# Substitutions in an antibody Fv against a cadmium resistance regulator

The target is a cadmium resistance regulatory protein from Bacillota, or possibly one domain of it. The site is mostly helical, with adjoining loop and strand residues, and mixes charged, polar and nonpolar side chains.

Target sequence: MDVLDKADITCDQTLVETDKVIKVSDFLDKPNIKKYFYALSKISDEKKLKIVFSLIAQESLCVCDIAYILDCSIATASHHLRKLYDENILGREKRGKMAYYFIKDDDLKELFAQLNK

Starting Fv: VH: QVQLQESGAELMKPGASVKLSCKTSGYTFTDYTIEWLKQRPGHGLEWVGEIYPLVNATKYNEKFKGRATFTADTSSNMAYMQLSSLTTEDSAIYYCARNIGPYIDGMAYWGQGTSVTVSS VL: DIVMTQSPSSLSVSAGEKVTLSCKSSQSLSDDDGDDTFLAWYQQKPGQAPKLLIYGASTRASGVPDRFTGSGSGTDFTLTISSVQAEDLAVYYCQNHYEFPFTFGAGTKLELK

Backbone model:
């Protein structure tokens, strides 16, 4: 392969605007931006997105409700819900034999609620 | 030991209804869904649907909607499938099955199958 | 409905050979993380109920010999039998567990020469 042609595709370091880069880096380091970036990166899957939007519409739902909404097995619904719980996106509580899930963080609730406008 | 035991072979006429049973043992019946499957020679396996006995919740493959009905009797640990308006295309072996775990898909436990023959 | 396509439809091999069976889905059976895939493999011998071999695309069910290996993600999956034995003669089915309806491939029949 032509190594020189590949080198020309790379970033031209002489065009880097250092003060812009520092300003963006400082913005990305803000605690609230990190939280939003983390949360959004964890819900990019279609089924996980449907779960989050369902919990914007209804404050809490059981695993069976979510399975019906997603049109999938209880096992698959539980899998997605437990991943979101382990990633601190959702909280949960057990009532009888059923687990109920809700959006854990008030800042995330507020962020996602803006989508309902 | 988990076991699913199905009812015996059925000889049916077109237009009739059949009710198949699946007796379960060796586990807590209400904790797991029961899956129902159909197998015709040359057509492989088809999922008919499932029942969750704890809350009597059902899901049906649209191909069988309106003709298949699932019920469960938690006092006897029995699941049932009724199939109505039979045609010769309903001639098949029907299985009941249970997944590995209540939250782990994979049908690890199967009944022996019930042969249903529909002929005029 | 997710369509499951298996190839080949049948396969004749000698004992001890390595075989690879293909299963393709019409849409992804994996989540965005790629950590989890909702595909199962079953073995069925004549006159018997199916037997679960693999779930989660790559996890062997209890009691399944090490010669059976599942792999793949997204839409492309394989079942590999590293050294075929006489008892492995069967039809092999893949199955979508990602969403309802659960759907199966048409099967691959494995025969010994």
């Amino acid at each position: 392969m032509d190594v020189l042609d590949k080198a020309d595709i790379t970033c031209d370091q002489t065009l880097v605007e250092t003060d812009k880069v520092i300003k963006v880096s400082d913005f990305l380091d803000k605690p609230n931006i990190k939280k939003y970036f983390y949360a959004l990166s964890k819900i990019s899957d279609e089924k996980k997105l449907k779960i989050v939007f369902s919990l914007i519409a209804q404050e809490s739902l059981c695993v069976c409700d979510i399975a019906y909404i997603l049109d999938c097995s209880i096992a698959t619904a539980s899998h997605h819900l437990r991943k979101l719980y382990d990633e601190n996106i959702l909280g949960r509580e057990k009532r009888g034999k059923m687990a109920y899930y809700f959006i854990k963080d008030d800042d995330l609730k507020e962020l996602f609620a803006q989508l309902n406008k | 030991q988990v076991q699913l035991q199905e009812s015996g072979a059925e000889l049916m006429k077109p237009g009739a209804s059949v009710k198949l049973s699946c007796k379960t043992s060796g586990y807590t019946f209400t904790d797991y869904t029961i899956e129902w499957l159909k197998q015709r020679p040359g057509h492989g396996l088809e999922w008919v649907g499932e029942i969750y006995p704890l809350v009597n919740a059902t899901k049906y493959n649209e191909k069988f909607k309106g003709r298949a009905t699932f019920t469960a009797d938690t006092s006897s640990n029995m699941a049932y499938m009724q199939l109505s308006s039979l045609t010769t295309e309903d001639s098949a072996i029907y299985y009941c099955a249970r997944n590995i775990g209540p939250y782990i898909d994979g049908m690890a436990y199967w009944g022996q199958g019930t042969s249903v023959t529909v002929s005029s | 409905d997710i369509v499951m396509t298996q190839s080949p439809s049948s396969l004749s091999v000698s004992a001890g050979e390595k075989v690879t069976l293909s299963c393709k889905s019409s849409q992804s059976l994996s989540d965005d993380d790629g950590d989890d895939t909702f595909l199962a493999w079953y073995q069925q011998k004549p006159g018997q109920a199916p037997k679960l071999l693999i779930y989660g695309a790559s996890t062997r069910a209890s009691g399944v010999p090490d010669r059976f290996t599942g792999s793949g993600s997204g839409t492309d999956f394989t079942l590999t039998i590293s050294s075929v034995q006489a008892e492995d003669l069967a039809v092999y089915y893949c199955q979508n567990h990602y969403e309802f309806p659960f759907t199966f491939g048409a099967g691959t029949k494995l025969e010994l020469k």

Binder residues are marked HC for the heavy chain or LC for the light chain, and unmarked residues belong to the target. Numbering is sequential along each chain and follows no antibody scheme. All structures and binding outcomes here are computed, not measured.

Each variant adds one substitution to the reference, meaning the best design so far. The first reference is the starting Fv, which the model cannot place on the target with confidence.

## 1. LC D32Q

From what the model says, LC D32Q likely has no effect on binding. The reference offers no reliable contacts for comparison. In the variant, this CDR-L1 glutamine lies against target Ser44 and Asp45, with a hydrogen bond to Ser44 and a backbone hydrogen bond to Asp45. These contacts bring no evident advantage, so LC Asp32 stays.

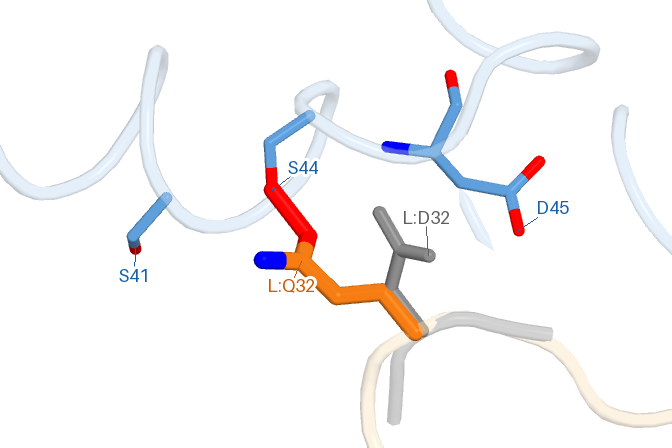
LC D32Q is shown with the old side chain in gray, the new one in orange, and target Ser41, Ser44 and Asp45 in blue. These views use one predicted model apiece and draw its polar contacts as dashes; the text goes by what most predictions agree on, which may be fewer bonds.

## 2. LC F38L

Against the reference, LC F38L likely loses on predicted binding. An aromatic ring in CDR-L1 gives way to a smaller, branched side chain. Neither design is placed reliably, so contacts cannot explain the loss. LC Phe38 is retained.

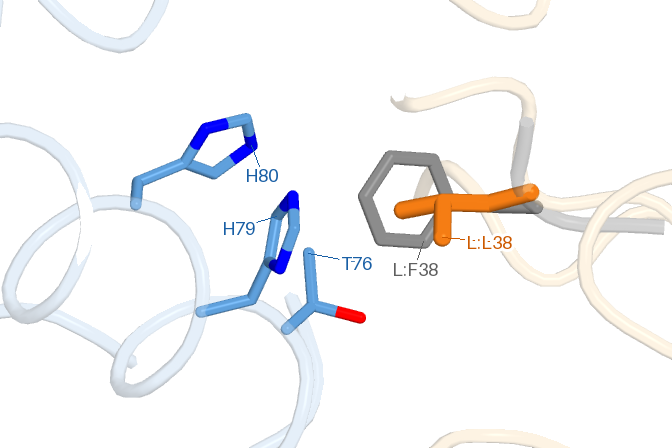
LC F38L is shown with target Thr76, His79 and His80.

## 3. HC D105A

Given HC D105A, the model would expect diminished binding. Alanine removes the charge and hydrogen-bonding capacity of this CDR-H3 side chain. Either could matter, but the pose is uncertain before and after, leaving the cause open. The reference is unchanged.

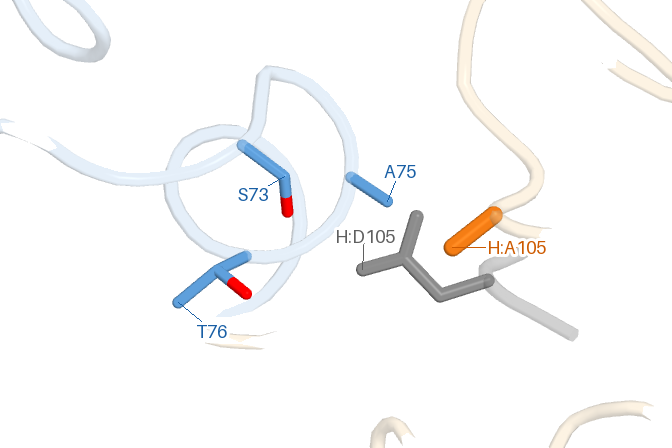
HC D105A is shown with target Ser73, Ala75 and Thr76.

## 4. LC F100L

The model indicates that LC F100L likely enhances binding. Where the reference has no dependable pose, the variant rests its CDR-L3 leucine against target Cys72 and Ser73. Leucine may fit this target loop more easily than the larger ring does. The variant becomes the reference.

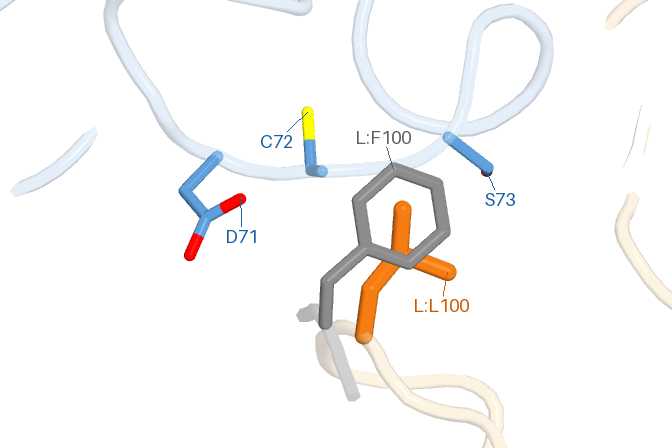
LC F100L is shown with target Asp71, Cys72 and Ser73.

## 5. HC Y103H

Compared with the reference, HC Y103H likely wins on modelled binding. The CDR-H3 tyrosine lies against target Ser78, His79 and Arg82. Histidine keeps those contacts and adds a hydrogen bond to Arg82, plausibly because an unprotonated ring nitrogen can accept one from arginine. LC Tyr98 also gains a backbone hydrogen bond to target Lys47, which may contribute. The substitution is carried forward.

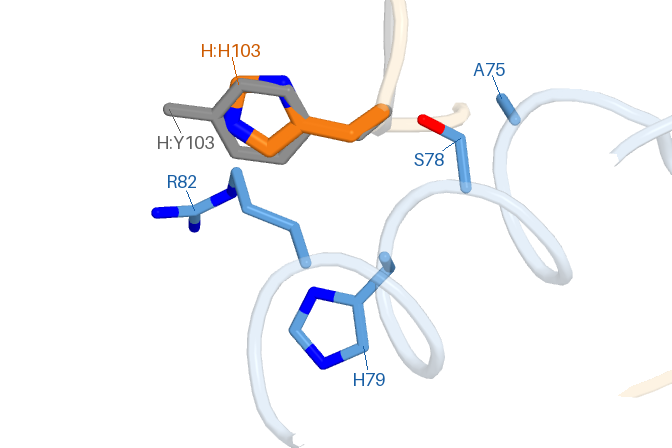
HC Y103H is shown with target Ala75, Ser78, His79 and Arg82.

## 6. LC F102N

With LC F102N, the model expects improved binding. The CDR-L3 phenylalanine sits against target Ser73, which asparagine only grazes. Elsewhere, HC Val55 comes into contact with target Lys97, HC Asp105 with Thr76, and LC Asp36 with His79.

In exchange, HC Lys59 loses its salt bridge to target Asp71, HC His103 its packing against His79, and LC Tyr98 its backbone hydrogen bond to Lys47. Removing the ring may let the Fv settle differently, though no single contact clearly accounts for the gain. This variant is the new reference.

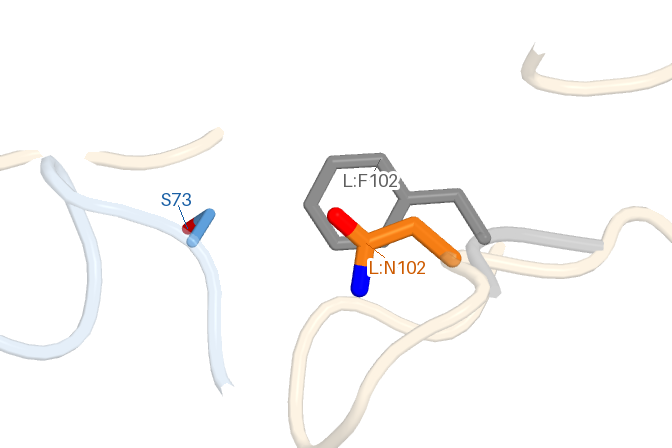
LC F102N is shown with target Ser73.

## 7. LC D32K

According to the model, LC D32K likely makes no difference to binding. The CDR-L1 aspartate sits close to the like charge of target Asp45. Lysine removes that pairing while keeping the packing and backbone hydrogen bond, but it forms no salt bridge. Aspartate, glutamine and lysine all show that backbone bond, which suggests that side-chain identity matters little here. LC Asp32 stays.

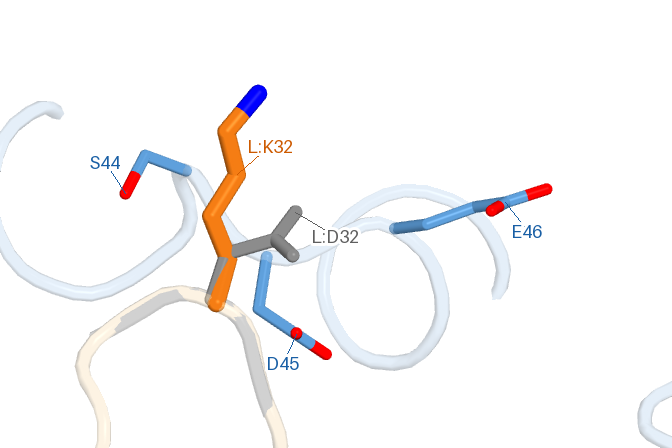
LC D32K is shown with target Ser44, Asp45 and Glu46.

## 8. HC I104T

Against the reference, HC I104T likely ties on predicted binding. Isoleucine and threonine at this CDR-H3 position each only brush target Ala75, so a smaller, more polar side chain probably has little to alter. The substitution is not kept.

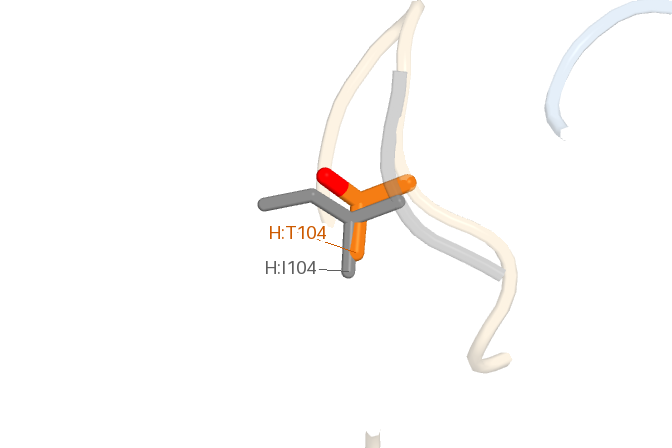
HC I104T is shown with no target residue near enough to be drawn.

## 9. HC T33S

Given HC T33S, the model would expect essentially unaltered binding. The CDR-H1 threonine rests against target Ile74, while serine, lacking a methyl group, hardly reaches it. That small nonpolar contact appears dispensable. The reference keeps HC Thr33.

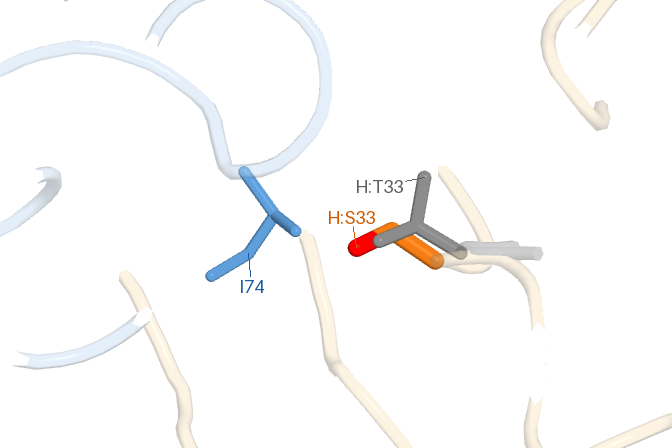
HC T33S is shown with target Ile74.

## 10. LC F38S

From what the model says, LC F38S likely diminishes binding. The CDR-L1 phenylalanine covers target Thr76, His79 and His80, whereas serine makes no lasting contact. Also lost are the packing of HC Asp105 against target Thr76, the salt bridge from LC Glu99 to Lys47, and the hydrogen bond between the backbones of LC Leu100 and target Asp71.

HC Lys59 regains its salt bridge to target Asp71 and LC Tyr98 its backbone bond to Lys47, apparently without compensating. Since leucine also fares worse here in the starting Fv, this helical surface may need a broad aromatic ring. LC Phe38 stays.

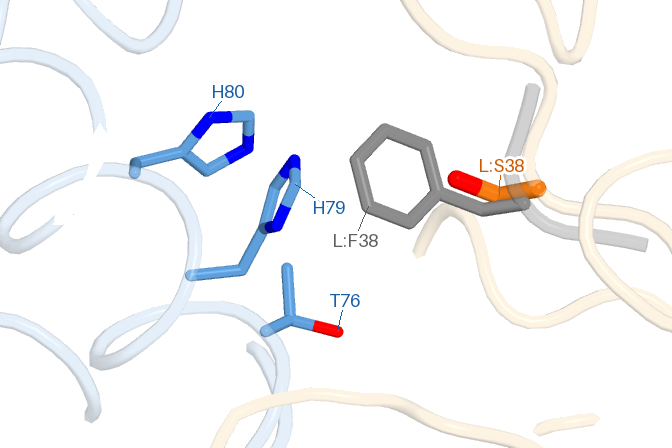
LC F38S is shown with target Thr76, His79 and His80.

## 11. HC T58I

Set beside the reference, HC T58I likely ties on computed binding. Either residue at this CDR-H2 position makes a backbone hydrogen bond to target Tyr68, an interaction that seems indifferent to the side-chain swap. The reference is unchanged.

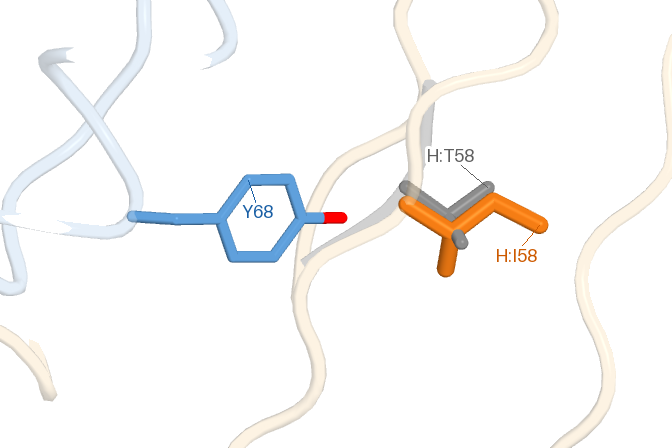
HC T58I is shown with target Tyr68.

## 12. HC Y52R

With HC Y52R, the model expects greatly diminished binding. The CDR-H2 tyrosine lies on a nonpolar patch formed by target Cys64, Ile74 and Met98. With arginine, the Fv can no longer be placed confidently. A flexible, charged side chain is probably a poor replacement for a ring on this surface, where burying a charge would be costly. HC Tyr52 is retained.

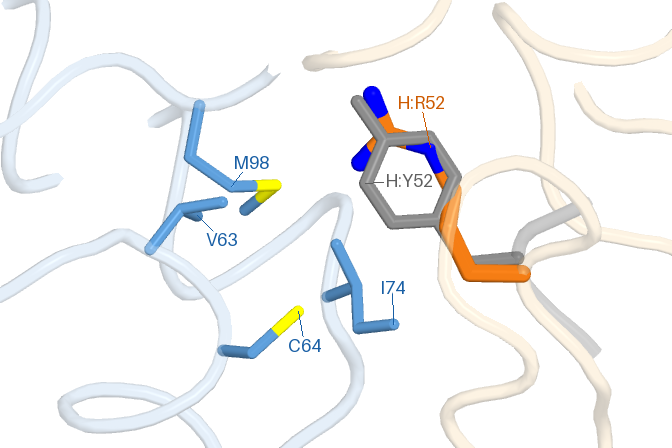
HC Y52R is shown with target Val63, Cys64, Ile74 and Met98.

## 13. LC D33G

The model suggests that LC D33G has no appreciable effect on binding. The CDR-L1 aspartate forms salt bridges with target Lys48 and Lys83, while glycine has no persistent contact. The variant also loses the LC Asp35 salt bridge to Lys83, the LC Asp32 backbone bond to Asp45, and the HC Val55 contact with Lys97. The contacts do not explain why so much can go at so little cost. LC Asp33 stays.

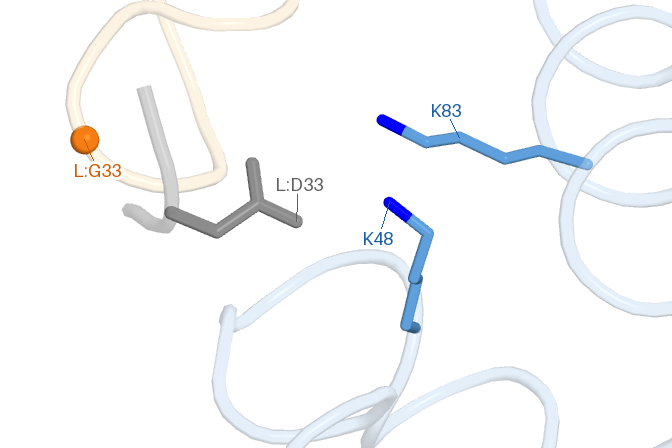
LC D33G is shown with target Lys48 and Lys83.

## 14. HC D105T

Against the reference, HC D105T likely wins on predicted binding. The CDR-H3 aspartate hydrogen-bonds to target Ser73 and Thr76, including the Thr76 backbone, and lies against Ala75 and Thr76. Threonine keeps the packing without the hydrogen bonds, and LC Glu99 gains packing against target Lys47.

Threonine may fill the space while avoiding the cost of burying a carboxylate. Charge removal alone is probably insufficient, since alanine fares worse than aspartate, although that comparison is in the starting Fv. The variant becomes the reference.

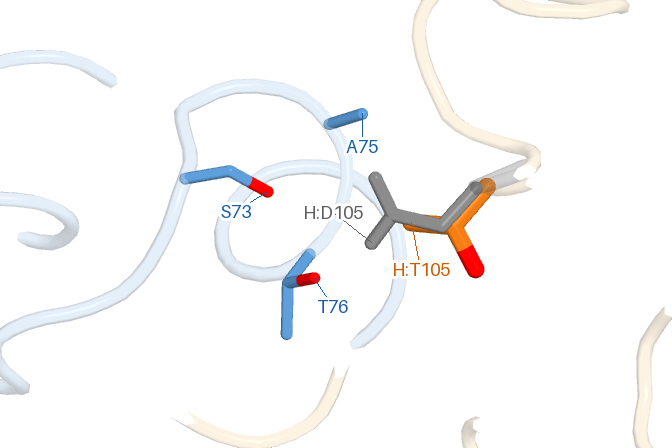
HC D105T is shown with target Ser73, Ala75 and Thr76.

## 15. HC K59M

Given HC K59M, the model would expect improved binding. The CDR-H2 lysine contacts target Ala67, Tyr68 and Cys72 and hydrogen-bonds to the Ala67 backbone. Methionine keeps only the packing against Ala67 and Tyr68, and HC His103 loses its hydrogen bond to target Arg82.

The gain is not evident from these contacts. One possibility is that lysine, already without its salt bridge to target Asp71, suits this spot less well than an uncharged chain of similar length. The substitution is carried forward.

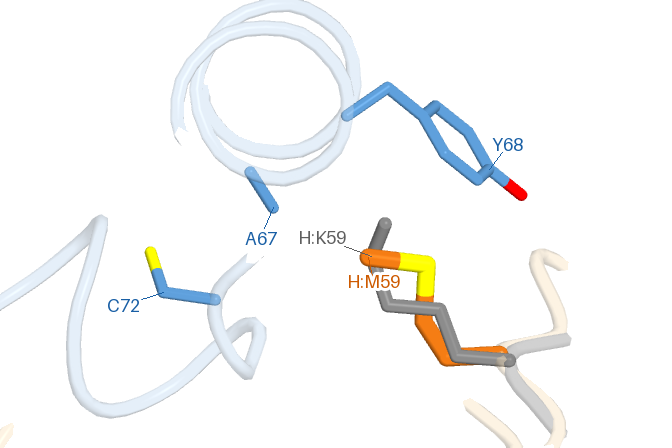
HC K59M is shown with target Ala67, Tyr68 and Cys72.

## 16. LC D33S

From what the model says, LC D33S likely leaves binding as it is. Serine gives up the CDR-L1 aspartate's salt bridges to target Lys48 and Lys83 and finds no stable partner, while HC Val55 loses contact with Lys97. As with glycine, the bridges appear expendable, perhaps because neighboring LC aspartates can serve the same lysines. The reference stands.

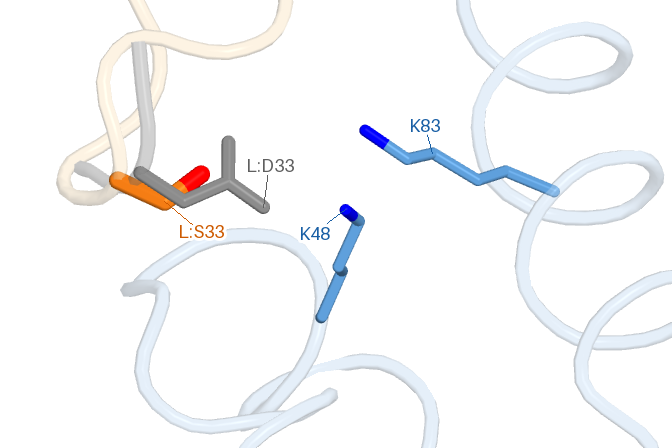
LC D33S is shown with target Lys48 and Lys83.

## The resulting design

The best design combines LC F100L, LC F102N, HC K59M, HC Y103H and HC D105T. It is predicted to bind far better than the starting Fv, and its interface is modelled with confidence.

Final Fv: VH: QVQLQESGAELMKPGASVKLSCKTSGYTFTDYTIEWLKQRPGHGLEWVGEIYPLVNATMYNEKFKGRATFTADTSSNMAYMQLSSLTTEDSAIYYCARNIGPHITGMAYWGQGTSVTVSS VL: DIVMTQSPSSLSVSAGEKVTLSCKSSQSLSDDDGDDTFLAWYQQKPGQAPKLLIYGASTRASGVPDRFTGSGSGTDFTLTISSVQAEDLAVYYCQNHYELPNTFGAGTKLELK

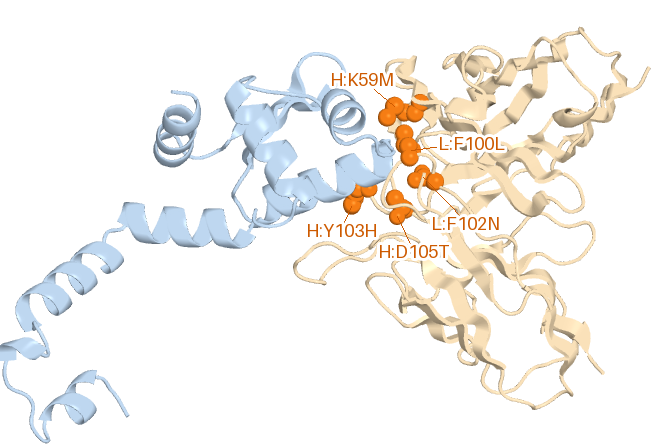
The whole complex is shown with the target in pale blue, the binder in pale orange, and side chains that differ from the start as orange spheres.

## What this target wants from a binder

The predictions favor aromatic anchors at HC Tyr52, on the target's Cys64, Ile74 and Met98 patch, and at LC Phe38, across Thr76, His79 and His80. Around them, they favor largely uncharged side chains of moderate size: LC Leu100 on the target loop from Asp71 to Ser73, LC Asn102 near Ser73, HC His103 against Ser78 and Arg82, HC Thr105 against Ala75 and Thr76, and HC Met59 against Ala67 and Tyr68.

Acidic LC residues complement target Lys47, Lys48 and Lys83, although LC Asp33 is individually replaceable. LC Asp32, HC Thr33, HC Thr58 and HC Ile104 also tolerate the substitutions tried.

The predictions argue against arginine at HC position 52, leucine or serine at LC position 38, and alanine at HC position 105. They also caution against preserving every hydrogen bond: at HC positions 59 and 105, they favor a neutral side chain that packs over a charged one that hydrogen-bonds.